# Tuning a minibinder for a NUMOD1 domain protein

The target is a NUMOD1 domain-containing DNA-binding protein from Bacillaceae.

Target sequence: MKYYVYAHKIKNTDIIFYIGSNWFGGNPNRAYETRNRPEKWHEVVGEHNGAFDVEIIGRYHNDRRAYESEMILMAYYQDKHNWCWCNGERKDEKLKAKIRGASISRQIMAIKGKKKIVFESVRYASQQLNIKRSTIQRYLKTGKIHSSGHSFKYMDTKR

Starting binder: MKIEDIDVEKILSNPKVIISPRTLATLQQIKIAKEEGGNVEIDDDVLEDIKAKMKAAGLEPKEE

A model of the two together, with the target as the first chain:
């Protein structure tokens, strides 16, 4: 999985002062970089002689799930512990509330003959198959076979 | 224990427990899998932590 969420902790403690992800661009080294960090982040790290602990928290197939997880984890620790103070003020309370209540993206299956490919979202399937999102959505509703040879269905997550 | 037996919202809403980062990330993946399908890999130590957090929230997993 290309994308991940990480915590920066005060060295040799459990205290999380920052939650981040490599959602933008998928840089595998992002968690260990000190560039492009908030001023408050540099103040905390400077108070500890440049030291901080890194924990890779979770891994994801797509950037949006990494971003969503970053927001949820940050909000949880800010609310419960007053941790993650270097993340600053949360700007997307509607997204946070939505993630607490339900998943934002729904997995789909693309079927071509005997081949079955699961995609994390309609958006990801659109990118990989080079088929417009609106077209995939229409064929999800109808169940018909697209000119590419694919048919589409949502993954069943409940029984 | 199956992922269907894990009440993610009840665990996360419990004000008396603090969820570790890895457990919290796994609980989010379980919630996504319950709604949309897919696989969730759960490390043994995270699974034990989930069981403990279920007990703290007054939940009992179903027997198989």
């Amino acid at each position: 999985m290309k994308y991940y969420v990480y915590a920066h902790k005060i060295k040799n403690t459990d205290i999380i002062f920052y939650i981040g992800s490599n959602w933008f661009g998928g840089n595998p080294n992002r968690a260990y970089e000190t560039r492009n960090r908030p001023e408050k982040w540099h103040e905390v790290v400077g108070e500890h002689n440049g030291a901080f602990d890194v924990e890779i928290i979770g891994r994801y197939h797509n950037d949006r799930r990494a971003y969503e997880s970053e927001m949820i984890l940050m909000a949880y620790y800010q609310d419960k512990h007053n941790w993650c103070w270097c993340n600053g003020e949360r700007k997307d309370e509607k997204l946070k509330a939505k993630i607490r209540g339900a998943s934002i993206s729904r997995q789909i299956m693309a079927i071509k003959g005997k081949k079955k490919i699961v995609f994390e979202s309609v958006r990801y399937a659109s990118q990989q198959l080079n088929i417009k999102r609106s077209t995939i959505q229409r064929y999800l509703k109808t169940g018909k076979i697209h000119s590419s040879g694919h048919s589409f269905k949502y993954m069943d997550t409940k029984r | 224990m199956k992922i269907e037996d894990i009440d993610v919202e009840k665990i996360l809403s419990n004000p008396k427990v603090i969820i570790s980062p890895r457990t919290l990330a796994t609980l989010q993946q379980i919630k996504i899998a319950k709604e949309e399908g897919g696989n969730v890999e759960i490390d043994d130590d995270v699974l034990e932590d989930i069981k403990a957090k279920m007990k703290a929230a007054g939940l009992e997993p179903k027997e198989e």

Every structure here is a computed model of the two proteins together, so the binding outcomes are predicted rather than measured.

## 1. What does Glu35Ala/Gly38Ser do to the starting binder?

Result: Predicted binding is essentially unchanged. The mutations remove a charge from the binder's helix 2 and add a hydroxyl to the following loop, but neither version settles into a reliable position on the target. The starting design remains the baseline.

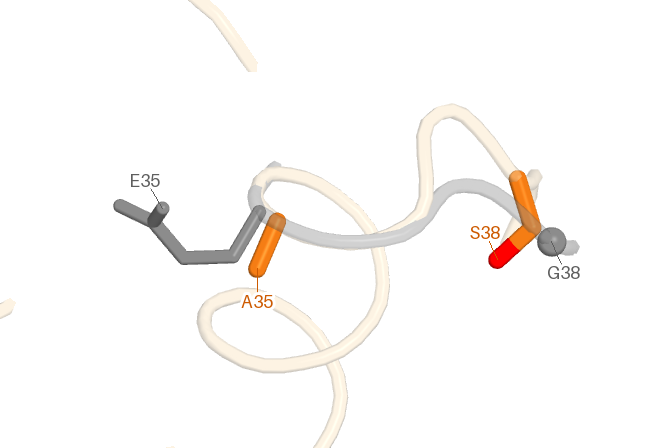
Glu35Ala/Gly38Ser is overlaid with old side chains in gray and new in orange; target residues, blue elsewhere, are too distant to appear. In every panel, a dashed line is a polar contact in that particular model; some don't hold up in repeat predictions, and the text doesn't count them.

## 2. How does Ser20Lys/Ile32His fare?

Result: The predicted effect is large and positive, and this mutant becomes the baseline. The binder now has a defined position. His32, in helix 2, rests against target Arg65 and makes a hydrogen bond that an isoleucine side chain cannot. Lys20, in a loop, only grazes target Tyr77. The contacts point toward His32, but neither mutation is tested alone.

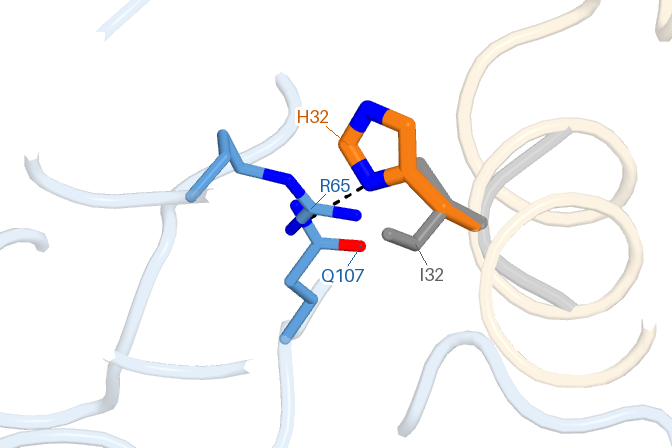
Ile32His is overlaid beside target Arg65 and Gln107.

## 3. What happens with Gln29Glu?

Result: This mutation is predicted to strengthen binding and is carried forward. In helix 2, Gln29 lies against target Tyr60 and hydrogen-bonds to the backbone of target Arg59. Glutamate keeps the Tyr60 contact and trades the hydrogen bond for a salt bridge with target Arg65. The two side chains are similar in shape, so complementary charge probably explains the gain.

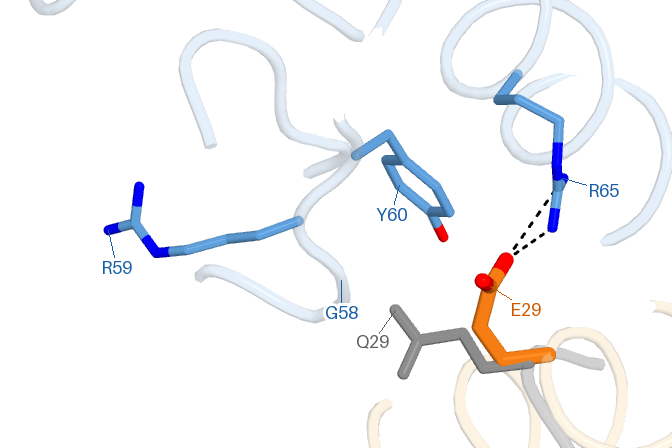
Gln29Glu is shown with target Gly58, Arg59, Tyr60 and Arg65.

## 4. What about Pro21Arg/Arg22Pro/Glu29Asp?

Result: This mutant is expected to be a much weaker binder, and the baseline stands. It no longer docks reliably. In the baseline, Pro21 nestles among target Ile16, Ile57 and Tyr77, while Arg22 lies along target Glu55 and Ile57. Any of these helix 2 changes could contribute: arginine brings charge into a hydrophobic patch, the relocated proline may distort the helix, and aspartate has less reach toward target Arg65.

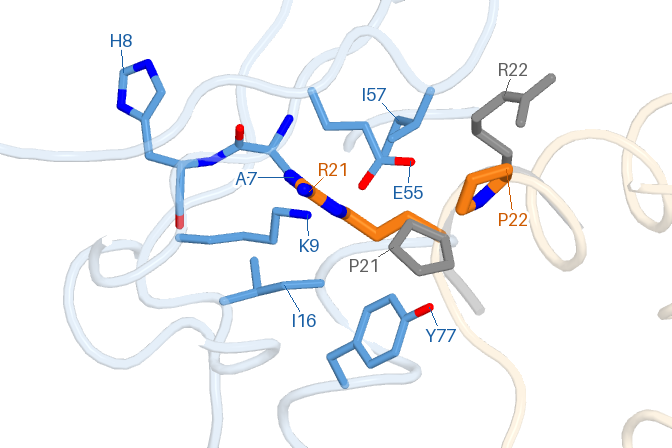
Pro21Arg/Arg22Pro is laid onto the baseline complex near target Ile16, Glu55, Ile57 and Tyr77.

## 5. How does Val17Trp/Ile18Met/Glu29Leu compare?

Result: The combination is expected to reduce affinity and is dropped. In the binder's loop, Val17 skims target Tyr76 and Lys80, and tryptophan skims only Tyr76. Met18 adds target Tyr77 and Trp83 to isoleucine's His81 contact. Leu29 still meets target Tyr60 but cannot form the salt bridge with Arg65, a plausible cause of the decline.

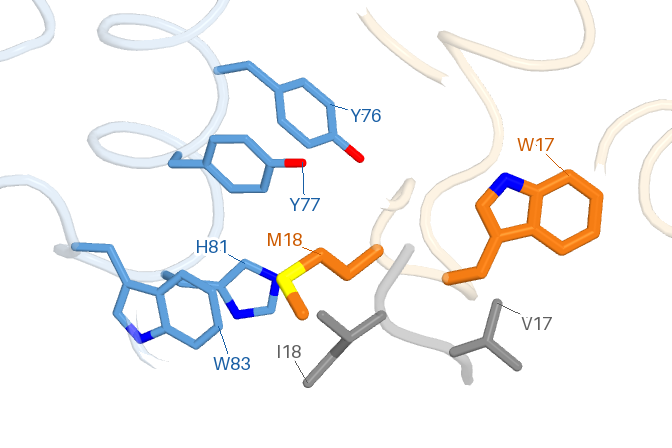
Val17Trp/Ile18Met is shown with target Tyr76, Tyr77, His81 and Trp83.

## 6. What comes of Leu12Phe/Pro15Ile?

Result: The predicted effect is strongly negative, so neither mutation is kept. Leu12, in helix 1, lightly brushes target Tyr76 and Lys80, whereas phenylalanine finds no lasting partner. Ile15 actually meets target Lys80 more fully than proline does. These contacts hardly explain so large a drop; perhaps the binder's loop needs proline's rigidity, or the aromatic ring fits poorly.

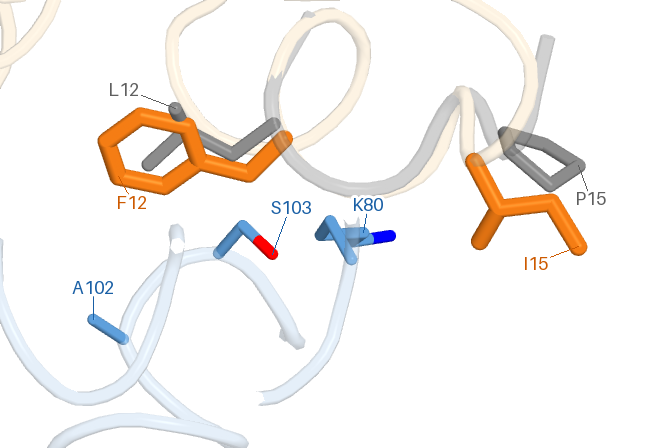
Leu12Phe/Pro15Ile is overlaid near target Lys80, Ala102 and Ser103.

## 7. What does Leu12Ile/Gln28Ile/Glu35Ala change?

Result: This mutant is expected to be a stronger binder and becomes the baseline. Ile12 sits against target Tyr76, which leucine only brushes. In helix 2, Ile28 keeps glutamine's contact with target Ile72 and adds Leu73. Ala35 just reaches target Ser105 and Ser121, where glutamate has no stable contact. Better hydrophobic matching is a likely reason, though no single mutation can take the credit.

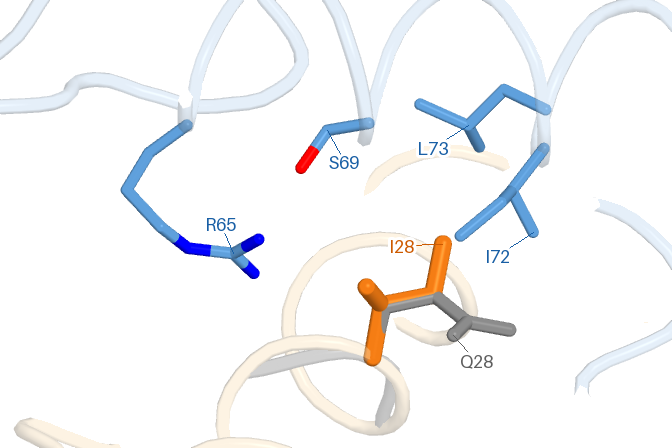
Gln28Ile is overlaid among target Arg65, Ser69, Ile72 and Leu73.

## 8. What is the effect of Glu9Gly?

Result: It is predicted to weaken binding, so Glu9 stays. A faint contact with target Gly101 disappears. Elsewhere, binder Ile28 loses target Leu73, while binder Lys31 gains a hydrogen bond to the backbone of target Ser105. Glycine favors helices poorly and may loosen helix 1.

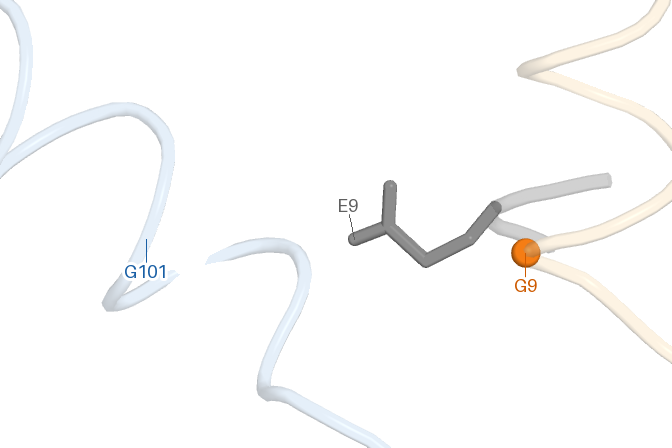
Glu9Gly is shown beside target Gly101.

## 9. How does Lys20Ser/Leu24Val/Gly37Lys turn out?

Result: It is expected to reduce affinity sharply and is discarded. Leu24, in helix 2, spans target Leu73, Tyr76 and Tyr77, and the shorter valine loses Tyr77. Ser20 replaces lysine's glancing contact with a backbone hydrogen bond to that tyrosine, while loop position 37 stays unengaged.

The binder also shifts. Its His32 gains a hydrogen bond to target Glu68 and its Glu36 a salt bridge with target Arg65, but its Arg22 and Ile28 lose target Ile57 and Leu73, respectively. The lost packing may outweigh the polar gains.

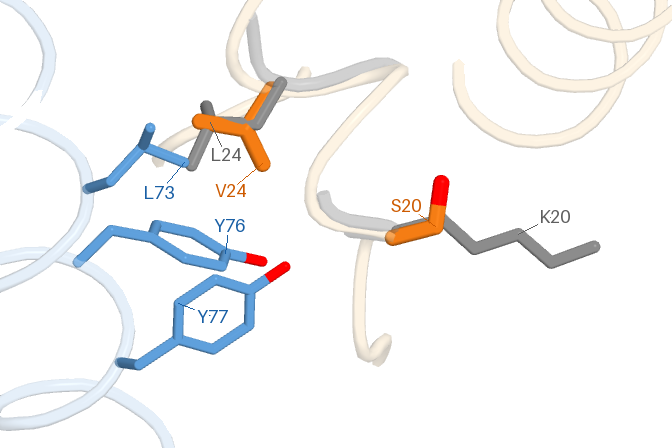
Lys20Ser/Leu24Val is overlaid against target Leu73, Tyr76 and Tyr77.

## 10. What does Asn14Ser do?

Result: The predicted effect is negative, and the baseline holds. Either residue at this loop position makes a backbone hydrogen bond to target Lys80, so the contacts do not explain the difference.

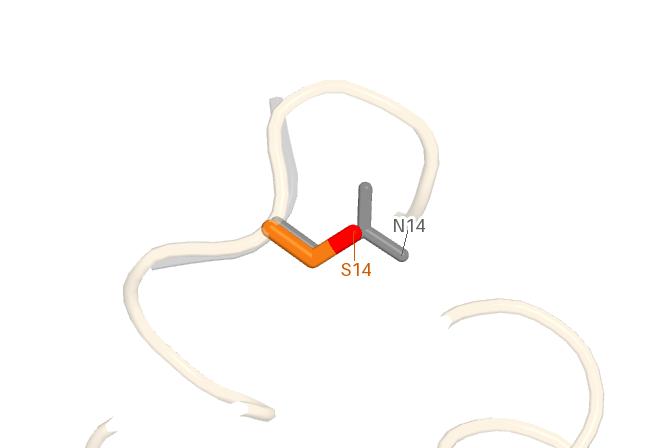
Asn14Ser is overlaid with no target residue near enough to draw.

## 11. And Asn14Ser/Ala56Ile?

Result: This pair is also predicted to weaken binding and is set aside. The bond to target Lys80 persists, and position 56, in helix 3, has no consistent target contact either way. Ser14 may be responsible, given its effect alone.

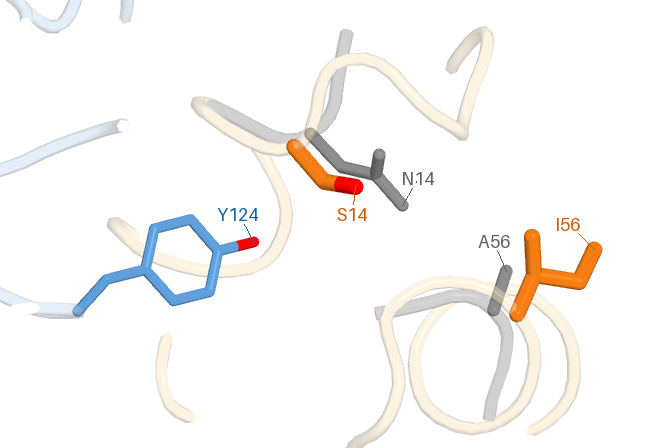
Asn14Ser/Ala56Ile is overlaid with target Tyr124 in view.

## 12. What follows from His32Glu?

Result: The mutant is expected to be a weaker binder, so His32 stays. Histidine rests against target Arg65. Glutamate forms a salt bridge with it but also approaches target Glu68, where like charges probably repel. Binder Ile28 and Glu29 lose their packing with target Leu73 and Tyr60, respectively. New contacts from binder Ile12 to target Lys80 and binder Pro21 to target Glu55 apparently do not compensate.

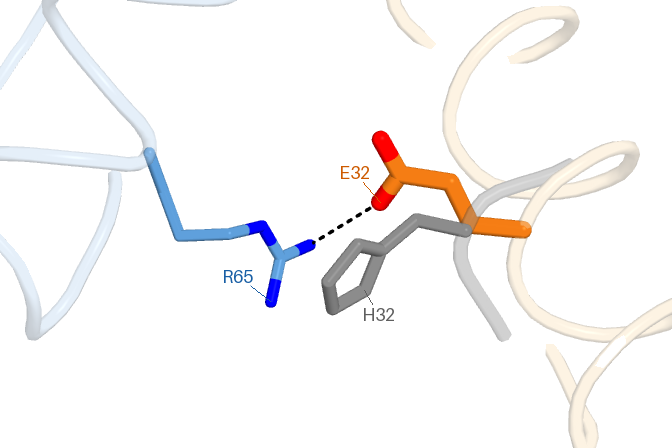
His32Glu is shown beside target Arg65.

## 13. How does Asn14Ser/Arg22Lys perform?

Result: The pair is expected to reduce affinity and is not kept. Ser14 retains the backbone bond to target Lys80, and Lys22, like arginine, lies along target Glu55 and Ile57. The contacts offer no explanation, though every mutant with Ser14 has fallen behind.

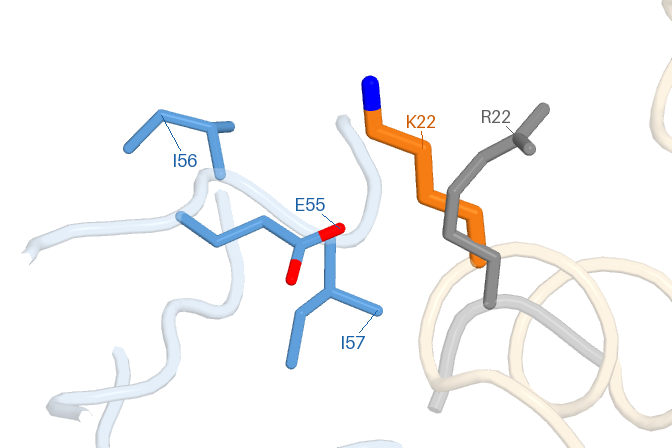
Arg22Lys is shown with target Glu55, Ile56 and Ile57.

## 14. What about Arg22Lys/Asn39Gly/Lys53Asn?

Result: The predicted effect is neutral, leaving the baseline in place. Lys22 preserves arginine's contacts, while binder positions 39, in a loop, and 53, in helix 3, have no regular target partner before or after. Binder Val17 gains a backbone hydrogen bond to target Tyr76 without evident net benefit.

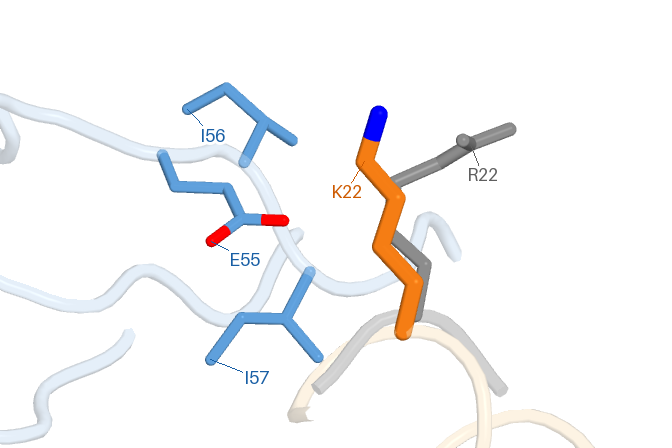
Target Glu55, Ile56 and Ile57 appear beside Arg22Lys.

## 15. What happens with Arg22Lys/Pro61Val?

Result: Together they are expected to enhance affinity, and both enter the baseline. Lys22 again keeps the contacts with target Glu55 and Ile57, and neither proline nor valine at loop position 61 steadily engages the target. The contacts leave the gain unexplained. Other Lys22 mutants show no improvement, so Val61 may help indirectly, but it is never tested alone.

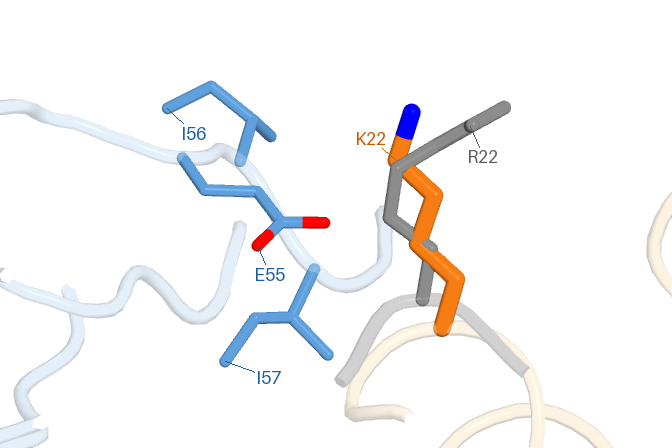
Arg22Lys is drawn next to target Glu55, Ile56 and Ile57.

## 16. What does Ile18Phe change?

Result: Predicted affinity stays about the same, and Ile18 remains. In the binder's loop, isoleucine contacts target Lys80 and His81, whereas phenylalanine contacts Tyr77, His81 and Trp83. Binder Ala25 moves from target Ile57 to Leu73, and binder Ile19 loses its backbone hydrogen bond to target Tyr76. The gains and losses may cancel.

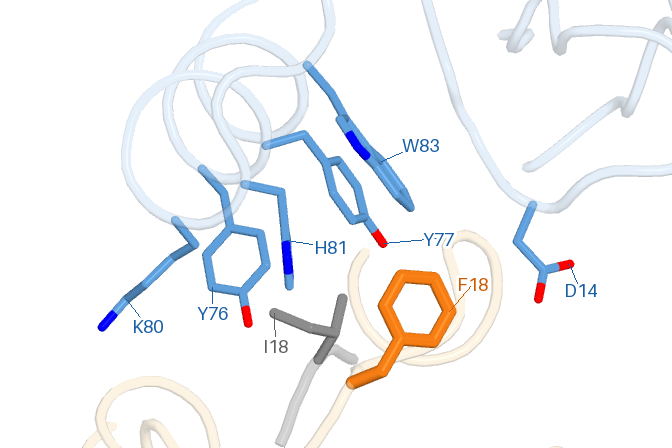
Ile18Phe is shown among target Tyr76, Tyr77, Lys80, His81 and Trp83.

## What this target wants from a binder

The best design is mutant 15, predicted to bind far more strongly than the start. It carries Leu12Ile/Ser20Lys/Arg22Lys/Gln28Ile/Gln29Glu/Ile32His/Glu35Ala/Pro61Val.

Final binder: MKIEDIDVEKIISNPKVIIKPKTLATLIEIKHAKAEGGNVEIDDDVLEDIKAKMKAAGLEVKEE

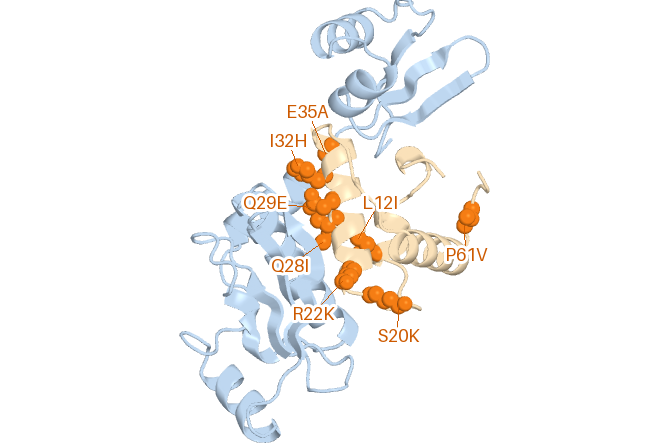
The final complex shows the target in pale blue and the binder in pale orange, with mutated side chains as orange spheres.

The predictions favor a hydrophobic face on the binder's helix 2, where Pro21, Leu24, Ala25 and Ile28 cover target Ile57, Ile72, Leu73, Tyr76 and Tyr77. Around it, they favor glutamate at 29 to pair with target Arg65 and histidine at 32 to rest against it. Either lysine or arginine fits at 22.

On one flank, binder Ile12, Ile18 and Ile19 supply nonpolar contacts to target Tyr76, Lys80 and His81, supported by backbone hydrogen bonds from binder Asn14 and Ile19. On the other, the final model places binder Lys34 against target Glu120 and Tyr124 and pairs binder Glu36 with target Arg123. It also adds hydrogen bonds to target Ser121 and Gln127, though no mutant isolates the value of this flank.

In the binder, the predictions argue against glycine at 9, serine at 14 and a negative charge at 32, near target Glu68. Less certainly, since these changes come in combinations, they also disfavor shortening Leu24, putting an aromatic ring at 12, and replacing Pro15, Pro21 or Glu29.